# Side-chain swaps in a nanobody against a PepSY domain-containing protein

The target was a PepSY domain-containing protein from Acidobacteriota, possibly a single domain of it.

Target sequence: MSFNKDTAAKKAMEDLATRLGVDEGGIETRSVDEKDFPDMSLGAPAEGEMSASMISSGWVIKLGADGKGYEYRADKYQLRLVDFEGTNHVVVS

The binder was a 124-residue nanobody, numbered here sequentially rather than by an antibody scheme.

Starting sequence: EVQLVESGGGLVQPGGSLRLSCAASGFDFDDGLMSWVRQAPGKGLEWVATTKLETGQKDYVDSVKGRFTISRDNAKKSLYLQMNSLRAEDTAVYYCARRGKVMIPGDDDSFGVRGQGTLVTVSS

Folding the sequences together gives this model.
């Protein structure tokens, strides 16, 4: 299944709610912006990952919860959570 | 059923060339990532090269840049690897793989679905 802007943002909200132990109603979508990423890891490689240097078009999804901001990145293939508790996470691939 | 069948391996001297082929079936071969990965004796899988089927964009592991060329023919559902200036270190079983978005050395599942492989031996 491939993502579009809306399905990626919805999955990001679901993932963040699970990680924080809150209802999705407690999560604010702050922005969803188109971006061309420089590699297939969307500039957010997981630990040990090798990234092919191929441009990927997708979205930067910024969410808020309890006054804190969170960043997800997606393309049609994948969803990643950026720098959460010190590491990047591949949420969907 | 997705099938990937590699061919073209063999014994070659250092400095020689080989061209590997991968015949794909069971999917449209018009979108997504296709890769070459290899496994040297006693070692884990190593990423070699990747291409996007829809655009032809490609990238390589540093150790093969300038020597290997990945290409594809979407109408023939075929992926290729032209290997020039071969070295003993290139000795491995070579696999073509579908997907491979997350490529972590030693994590075979991160390289996606692959075929049976074709053996390349570089020896004087």
């Amino acid at each position: 299944m491939s993502f579009n802007k809306d399905t990626a943002a919805k999955k990001a909200m679901e993932d963040l709610a699970t990680r924080l132990g809150v209802d999705e109603g407690g999560i604010e979508t702050r922005s969803v912006d188109e971006k061309d990423f420089p590699d297939m890891s969307l500039g957010a490689p997981a630990e040990g990952e090798m990234s092919a240097s191929m441009i990927s078009s997708g979205w930067v999804i910024k969410l808020g919860a309890d006054g804190k901001g969170y960043e997800y990145r997606a393309d049609k293939y994948q969803l990643r959570l950026v720098d959460f508790e010190g590491t990047n996470h591949v949420v969907v691939s | 059923e997705v099938q990937l069948v590699e061919s073209g391996g063999g014994l070659v001297q250092p400095g020689g060339s080989l061209r590997l082929s991968c015949a794909a079936s069971g999917f449209d071969f018009d979108d997504g990532l296709m890769s070459w990965v290899r496994q040297a004796p006693g070692k884990g899988l190593e990423w070699v090269a990747t291409t996007k089927l829809e655009t032809g964009q490609k990238d390589y592991v540093d150790s093969v840049k300038g020597r290997f060329t990945i290409s594809r023919d979407n109408a023939k559902k075929s992926l290729y690897l032209q290997m020039n200036s071969l070295r003993a270190e290139d000795t491995a079983v070579y696999y073509c793989a579908r997907r491979g978005k997350v490529m972590i050395p030693g994590d075979d599942d991160s390289f996606g679905v692959r075929g049976q492989g074709t053996l390349v031996t570089v020896s004087s």

The site lay mostly on target loops, taking in Met40, the stretch from Gly48 to Ile55, Lys76, Tyr77 and Ser93, along with strand residues such as Val90. The structures and binding effects described here, however plausible, were computed rather than measured. Each step was compared with the baseline, the best design up to that point, and every swap was made in the binder.

1. The swaps p.Lys58Tyr and p.Asp59Leu altered CDR2. Lys58 had grazed target Met54, while Asp59 had rested against target Ala52 and Ser53, hydrogen-bonding to the latter's backbone. The pair made the binder bind worse in the prediction and was dropped. No reliable pose emerged, but leucine's inability to form that side-chain bond may have mattered.

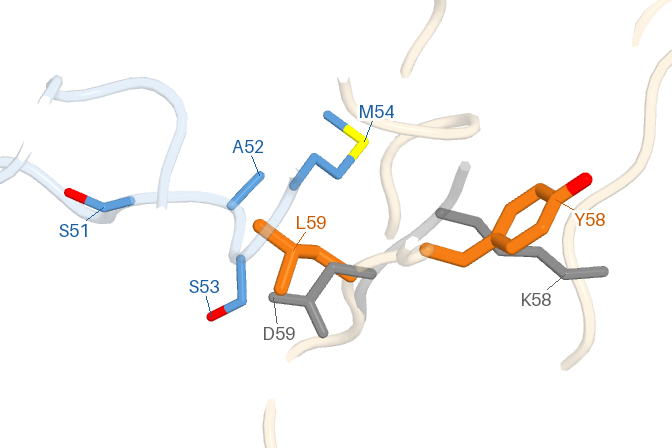
Swaps p.Lys58Tyr and p.Asp59Leu overlaid on the earlier pose, with old side chains gray, new ones orange and target Ser51 to Met54 blue. Here and below, any dashes link polar atoms that lie close in one sampled model; the discussion ignores those that don't recur across predictions.

2. Next came p.Thr51Phe in CDR2 and p.Arg99Gln in CDR3. Thr51 had only brushed target Met54, and Arg99 had no lasting partner. Predicted binding was essentially unaffected, and the baseline stood. Phe51 made no stable contact and Gln99 just reached target Tyr77, suggesting that both positions were peripheral.

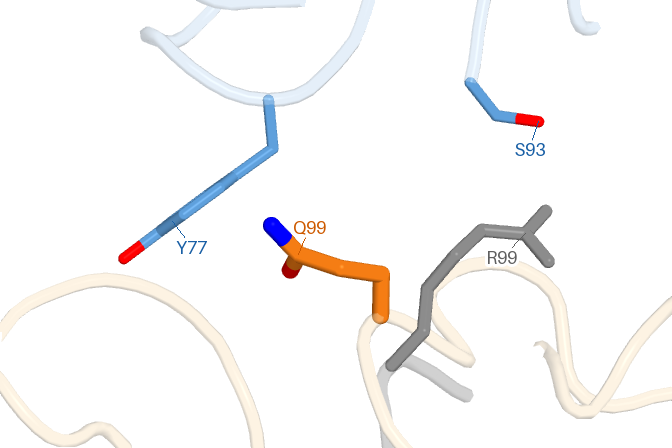
Swap p.Arg99Gln with target Tyr77 and Ser93.

3. This step combined p.Gln57Glu in CDR2 with p.Pro105Ser in CDR3. Gln57 had lain against target Met54 and hydrogen-bonded to the target Ile55 backbone, while Pro105 had touched target Met50. Neither design was clearly the better predicted binder, so the baseline stayed. Glu57 kept only target Met54, and Ser105 had no steady partner. Binder Lys101 lost target Tyr77 and Ser93, and binder Met103 lost its backbone bond to target Met50, while binder Glu54 gained packing on target Tyr77. The contacts did not explain why these losses cost so little.

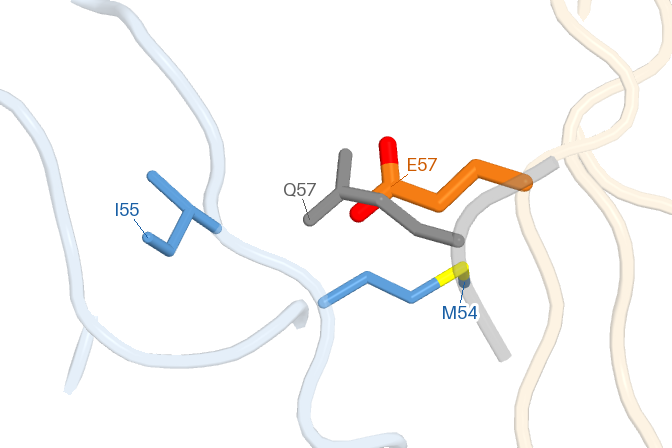
Swap p.Gln57Glu with target Met54 and Ile55.

4. The swaps p.Lys58Phe and p.Asp59Thr again replaced the lysine near target Met54 and the aspartate bonded to target Ser53. With them, the modelled complex was weaker, and neither was kept. The pose was uncertain, though threonine, while polar, may have been a poor substitute for the carboxylate.

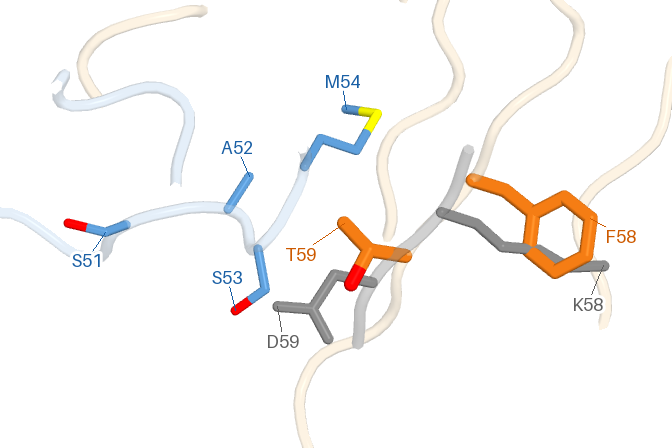
Swaps p.Lys58Phe and p.Asp59Thr with target Ser51 to Met54.

5. Here p.Glu54Trp in CDR2 accompanied p.Val102His in CDR3. Glu54 had formed a salt bridge with target Lys76 and a hydrogen bond with target Tyr77; Val102 had packed against target Glu49 and Val90. Computed binding was far weaker than that of the baseline, which remained. The variant could not be placed reliably. The lost charge pair or crowding at position 102 could have been responsible.

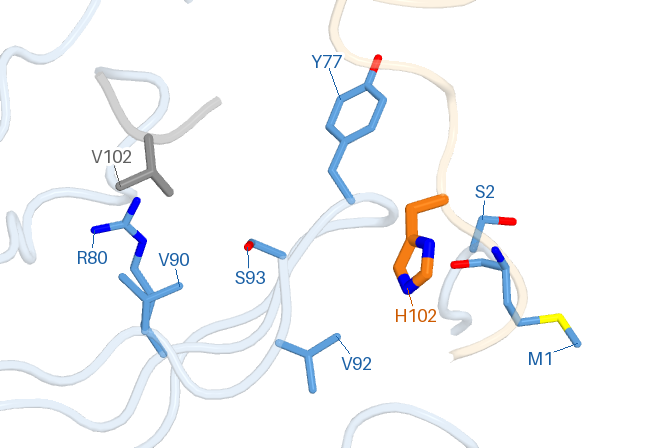
Swap p.Val102His overlaid on the earlier pose, with target residues including Arg80 and Val90.

6. The next pair was p.Lys52Val and p.Lys58Tyr. In CDR2, Lys52 had touched target Met40 and Met54 and hydrogen-bonded to the target Ile55 backbone, whereas Lys58 had only skimmed Met54. According to the prediction, the variant bound worse, and it was set aside. It had no dependable pose; valine may have lacked the reach or polarity for position 52, but the tyrosine could also have contributed.

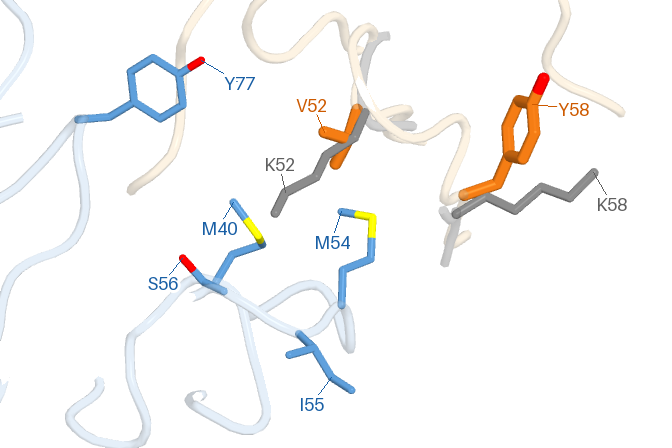
Swaps p.Lys52Val and p.Lys58Tyr with target Met40, Met54 and Ile55.

7. The swaps p.Lys52Asp and p.Asp59Tyr replaced side chains bonded to the target backbone at Ile55 and Ser53, respectively. They made the nanobody a poorer predicted binder and were discarded. No trustworthy pose resulted, and the effects of a short acid at 52 and a bulky ring at 59 could not be separated.

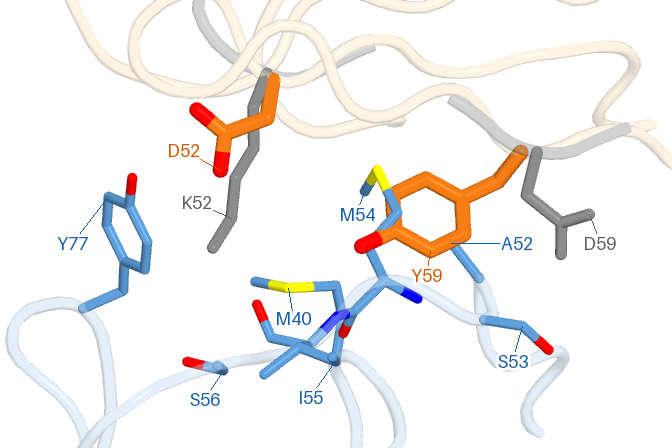
Swaps p.Lys52Asp and p.Asp59Tyr overlaid on the earlier pose, with target Met40 and Ala52 to Ser56.

8. Alone, p.Asp59Lys reversed the charge of the residue lying against target Ala52 and Ser53. The result was poorer predicted binding, so Asp59 stayed. Although the pose was unresolved, this single swap implicated position 59 directly, probably because lysine could not reproduce aspartate's short link to the target backbone.

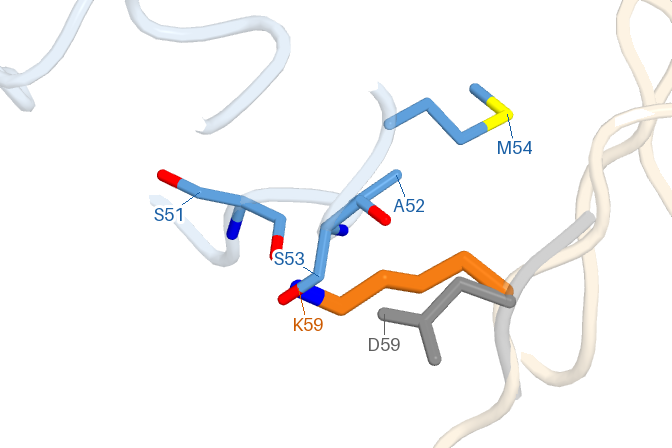
Swap p.Asp59Lys overlaid on the earlier pose, with target Ser51 to Met54.

9. This step paired p.Leu33Phe in CDR1 with p.Arg99Asn. Leu33 had touched only target Met40, and Arg99 nothing consistently. Of the two designs, the variant was the better predicted binder and became the baseline. Phe33 spanned target Met40, Met54 and Tyr77, while Asn99 stayed unengaged. Binder Asp31 gained a hydrogen bond to target Tyr77 and binder Lys101 reached target Met40, though binder Lys52 lost its backbone bond. An aromatic ring suits methionine and tyrosine neighbours, which offered a likely reason, but neither swap was tested alone.

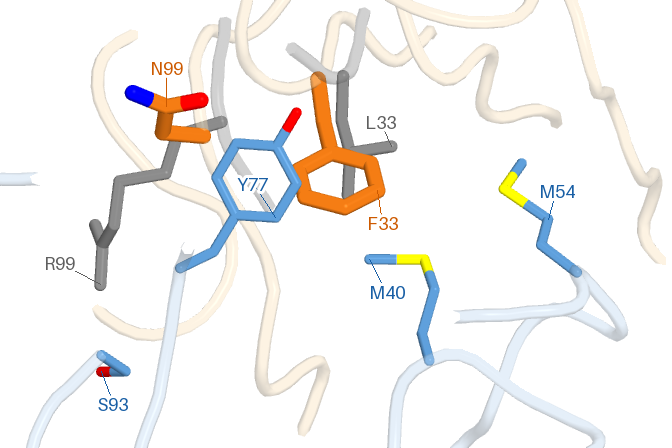
Swaps p.Leu33Phe and p.Arg99Asn with target Met40, Met54 and Tyr77.

10. In CDR3, p.Lys101Phe and p.Met103Phe came together. Lys101 had contacted target Met40, Tyr77 and Ser93, and Met103 had shared a backbone-to-backbone hydrogen bond with target Met50. Once they were introduced, the modelled complex was tighter, and both were carried forward. Phe101 added target Gln78 and Phe103 kept the backbone bond, while binder Ile104 lost target Gly48. One or both rings may have buried more nonpolar surface.

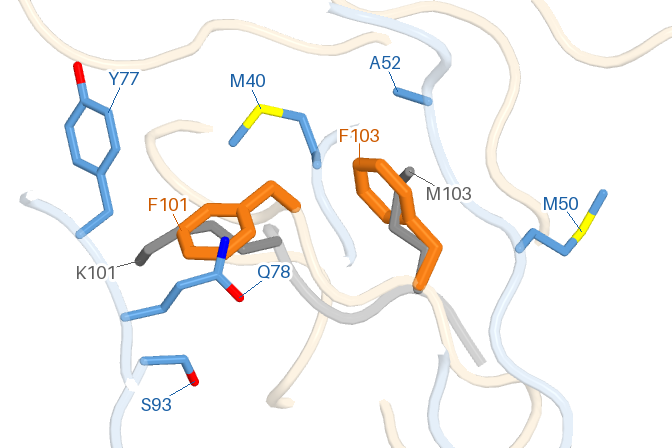
Swaps p.Lys101Phe and p.Met103Phe with target Met40, Met50, Tyr77 and Gln78.

11. The swap p.Phe101Pro replaced the ring lying against target Met40, Tyr77, Gln78 and Ser93. Computed binding was stronger than that of the baseline, and Pro101 was adopted. It kept all those partners except Met40. The backbone of binder Gly32 gained a hydrogen bond to target Tyr77, and binder Ile104 left target Glu49. Proline plausibly stiffened CDR3 in a suitable shape.

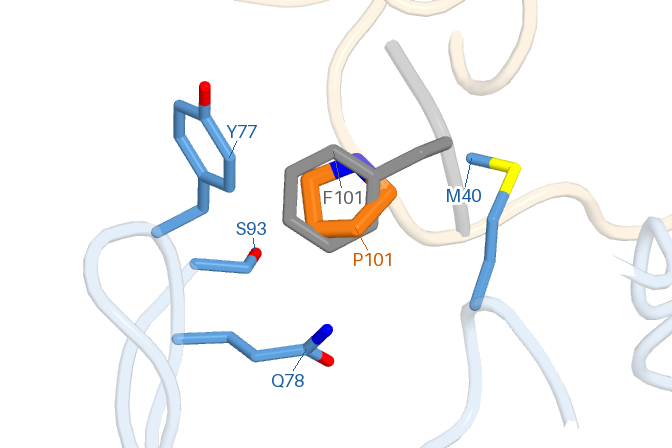
Swap p.Phe101Pro with target Met40, Tyr77, Gln78 and Ser93.

12. The swap p.Gly100Asn added a side chain where CDR3 had grazed target Met40. The variant was predicted to bind worse, so Gly100 remained. Asn100 found no lasting partner, and although binder Pro101 reached target Met40, binder Gly32 lost its bond to target Tyr77. Glycine may have allowed a loop shape that asparagine disturbed.

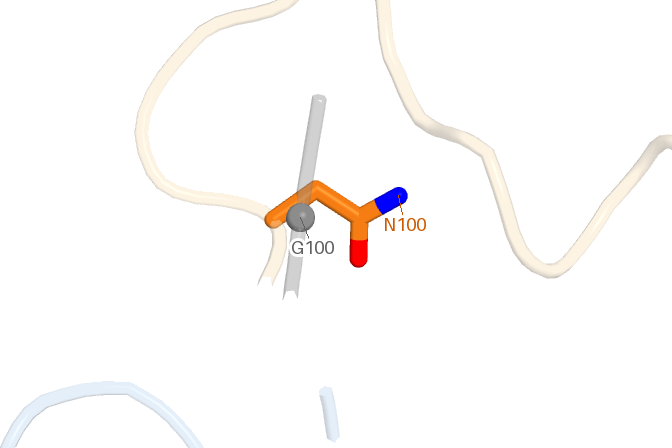
Swap p.Gly100Asn, with no target residue near enough to draw.

13. Next were p.Gly32Met in CDR1 and p.Phe103Ser. Gly32 had bonded through its backbone to target Tyr77, and Phe103 had both packed against and bonded to target Met50. The swaps made predicted binding far worse and were rejected. No credible pose was obtained; added bulk at 32 and lost nonpolar surface at 103 were both possible causes.

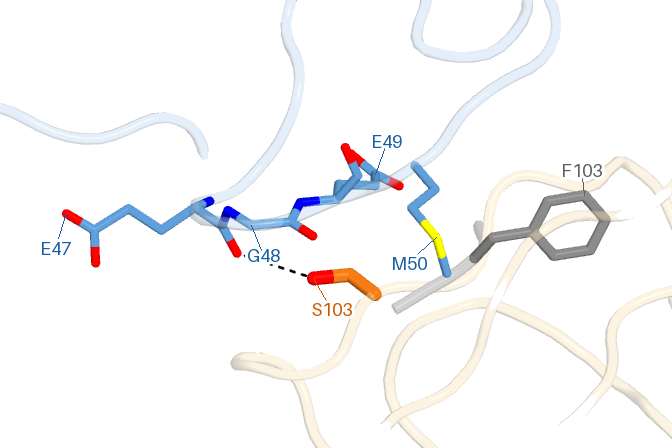
Swap p.Phe103Ser with target Glu47 to Met50.

14. This step joined p.Asp31Met in CDR1 to p.Pro101Gln. Asp31 had made a salt bridge with target Lys76, plus packing and a hydrogen bond with target Tyr77; Pro101 had touched target Tyr77, Gln78 and Ser93. The outcome was much poorer computed binding, and the baseline held. Met31 merely brushed target Tyr77, while Gln101 bonded to that residue's backbone and met target Met40 and Gln78. Binder Ile104 regained target Glu49, but binder Pro105 lost target Met50. Losing the salt bridge, proline's rigidity or both probably outweighed the gains.

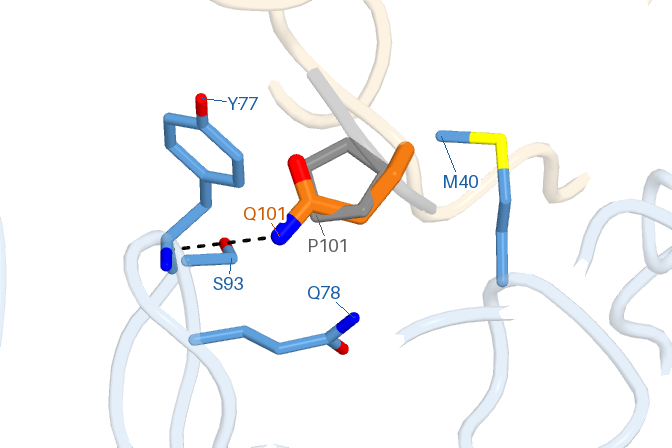
Swap p.Pro101Gln with target Met40, Tyr77, Gln78 and Ser93.

15. The swaps p.Thr50Val and p.Lys52Glu both lay in CDR2. Thr50 had packed against target Met54, and Lys52 by now only skirted target Met54 to Ser56 and Tyr77. The better predicted binder was the variant, which became the baseline. Val50 touched target Met40, and Glu52 packed against and hydrogen-bonded to target Tyr77, while binder Asp31 lost its own bond to that tyrosine. Exchanging a loosely engaged lysine for a hydrogen-bond acceptor may have helped.

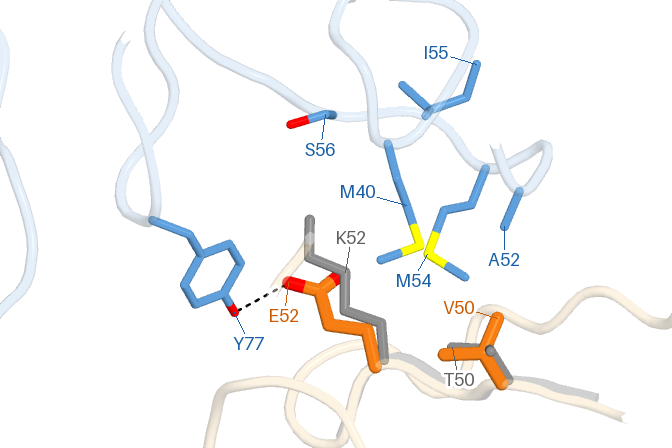
Swaps p.Thr50Val and p.Lys52Glu with target Met40, Met54 and Tyr77.

16. Here p.Gln57Glu was combined with p.Val102Pro. Gln57 had contacted target Met54 and Ile55, bonding to the latter's backbone, and Val102 had sat against target Glu49 and Val90. With both swaps, the modelled complex was far weaker, and neither was retained. No pose could be trusted. Since Glu57 was tolerated in step 3, albeit in another background, suspicion fell on proline distorting the backbone at 102.

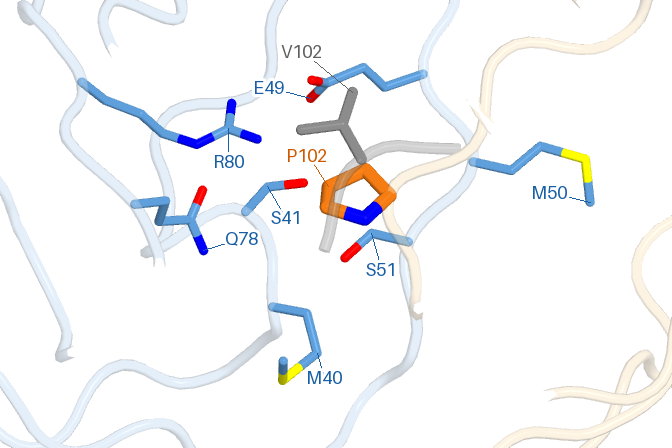
Swap p.Val102Pro with target Glu49, Met50, Gln78 and Arg80.

17. The swap p.Val50Thr restored threonine where valine had touched target Met40. Expected binding was on par with the baseline, which kept Val50. Thr50 returned to target Met54. Either small branched residue apparently served, pointing to Glu52 as the main source of the gain in step 15.

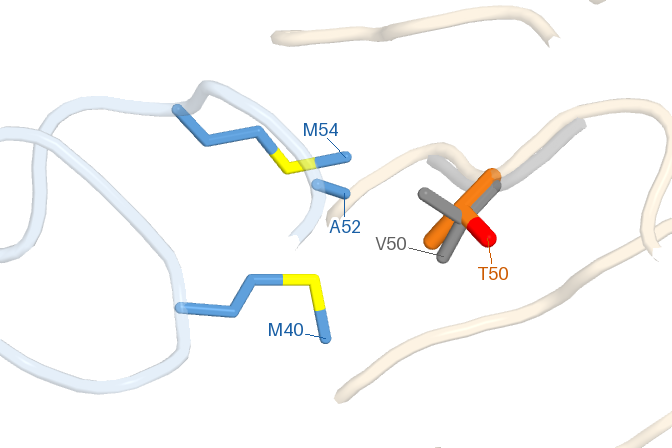
Swap p.Val50Thr with target Met40, Ala52 and Met54.

18. The swap p.Asp59Glu lengthened by one carbon the acid that touched target Ala52 and bonded to the target Ser53 backbone. According to the prediction, the variant bound far worse, and Asp59 was kept. Glu59 lay against target Met54 instead, while binder Val50 and Gln57 lost their packing on target Met40 and Ile55, respectively. With charge unchanged, the position appeared to depend on exact reach.

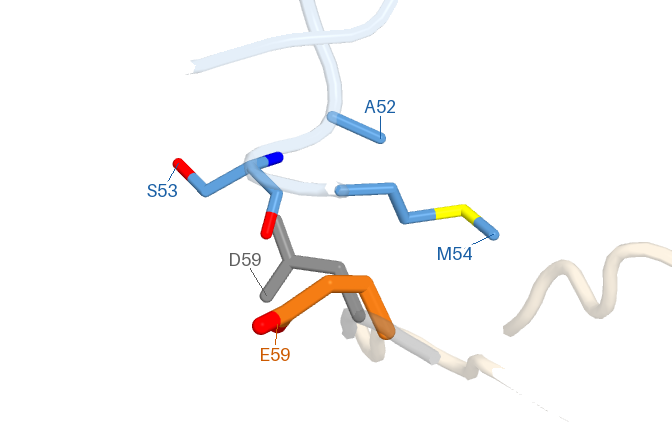
Swap p.Asp59Glu with target Ala52, Ser53 and Met54.

19. The swaps p.Lys58Leu and p.Pro101Leu replaced a lysine grazing target Ser53 and Met54 and a proline against target Gln78 and Ser93. They worsened predicted binding, leaving the baseline in place. Leu58 stayed marginal, Leu101 added target Met40 and Tyr77, and binder Ile104 regained target Glu49, but binder Gly32 lost its bond to target Tyr77. Loop shape may have counted for more than extra packing, though Leu58 could not be ruled out.

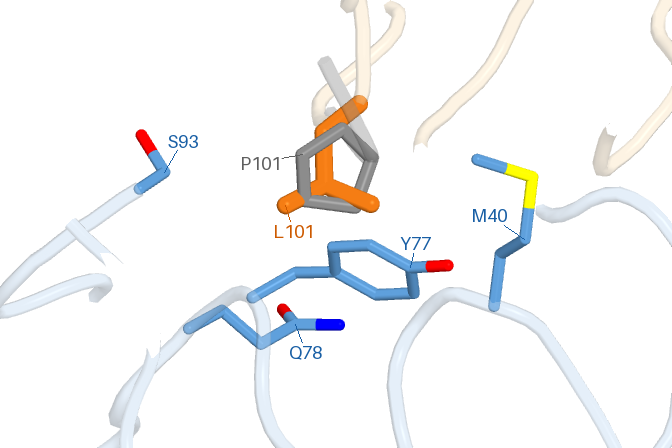
Swap p.Pro101Leu with target Met40, Tyr77, Gln78 and Ser93.

The best design overall came from step 15 and carried p.Leu33Phe, p.Thr50Val, p.Lys52Glu, p.Arg99Asn, p.Lys101Pro and p.Met103Phe. It was predicted to bind far better than the start, with a confidently modelled interface.

Final sequence: EVQLVESGGGLVQPGGSLRLSCAASGFDFDDGFMSWVRQAPGKGLEWVAVTELETGQKDYVDSVKGRFTISRDNAKKSLYLQMNSLRAEDTAVYYCARNGPVFIPGDDDSFGVRGQGTLVTVSS

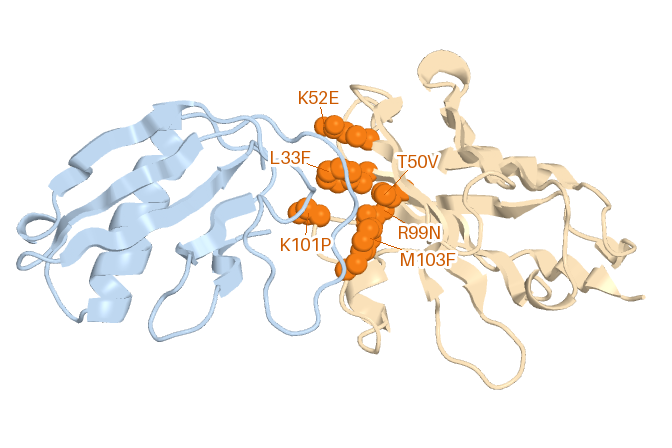
The final complex, with the target pale blue, the binder pale orange and side chains differing from the start as orange spheres.

Overall, the predictions favored nonpolar binder side chains over the target's methionines: Phe33 against Met40 and Met54, Phe103 against Met40 and Met50, and framework Trp47 against Met50. Binder position 50 accepted valine or threonine. Around these, they favored well-placed polar groups, with binder Asp31 and Glu54 pairing with target Lys76, binder Glu52 and the Gly32 backbone bonding to target Tyr77, and the short binder Asp59 meeting the target Ser53 backbone. In CDR3 they preferred Gly100, Pro101 against target Gln78 and Ser93, and Val102 against target Glu49 and Val90.

The clearest changes to avoid in the binder were lengthening Asp59 or reversing its charge, and putting asparagine at 100. Paired swaps also cautioned, less conclusively, against removing the acids at 31 and 54, enlarging Gly32, replacing Val102 or shrinking Phe103.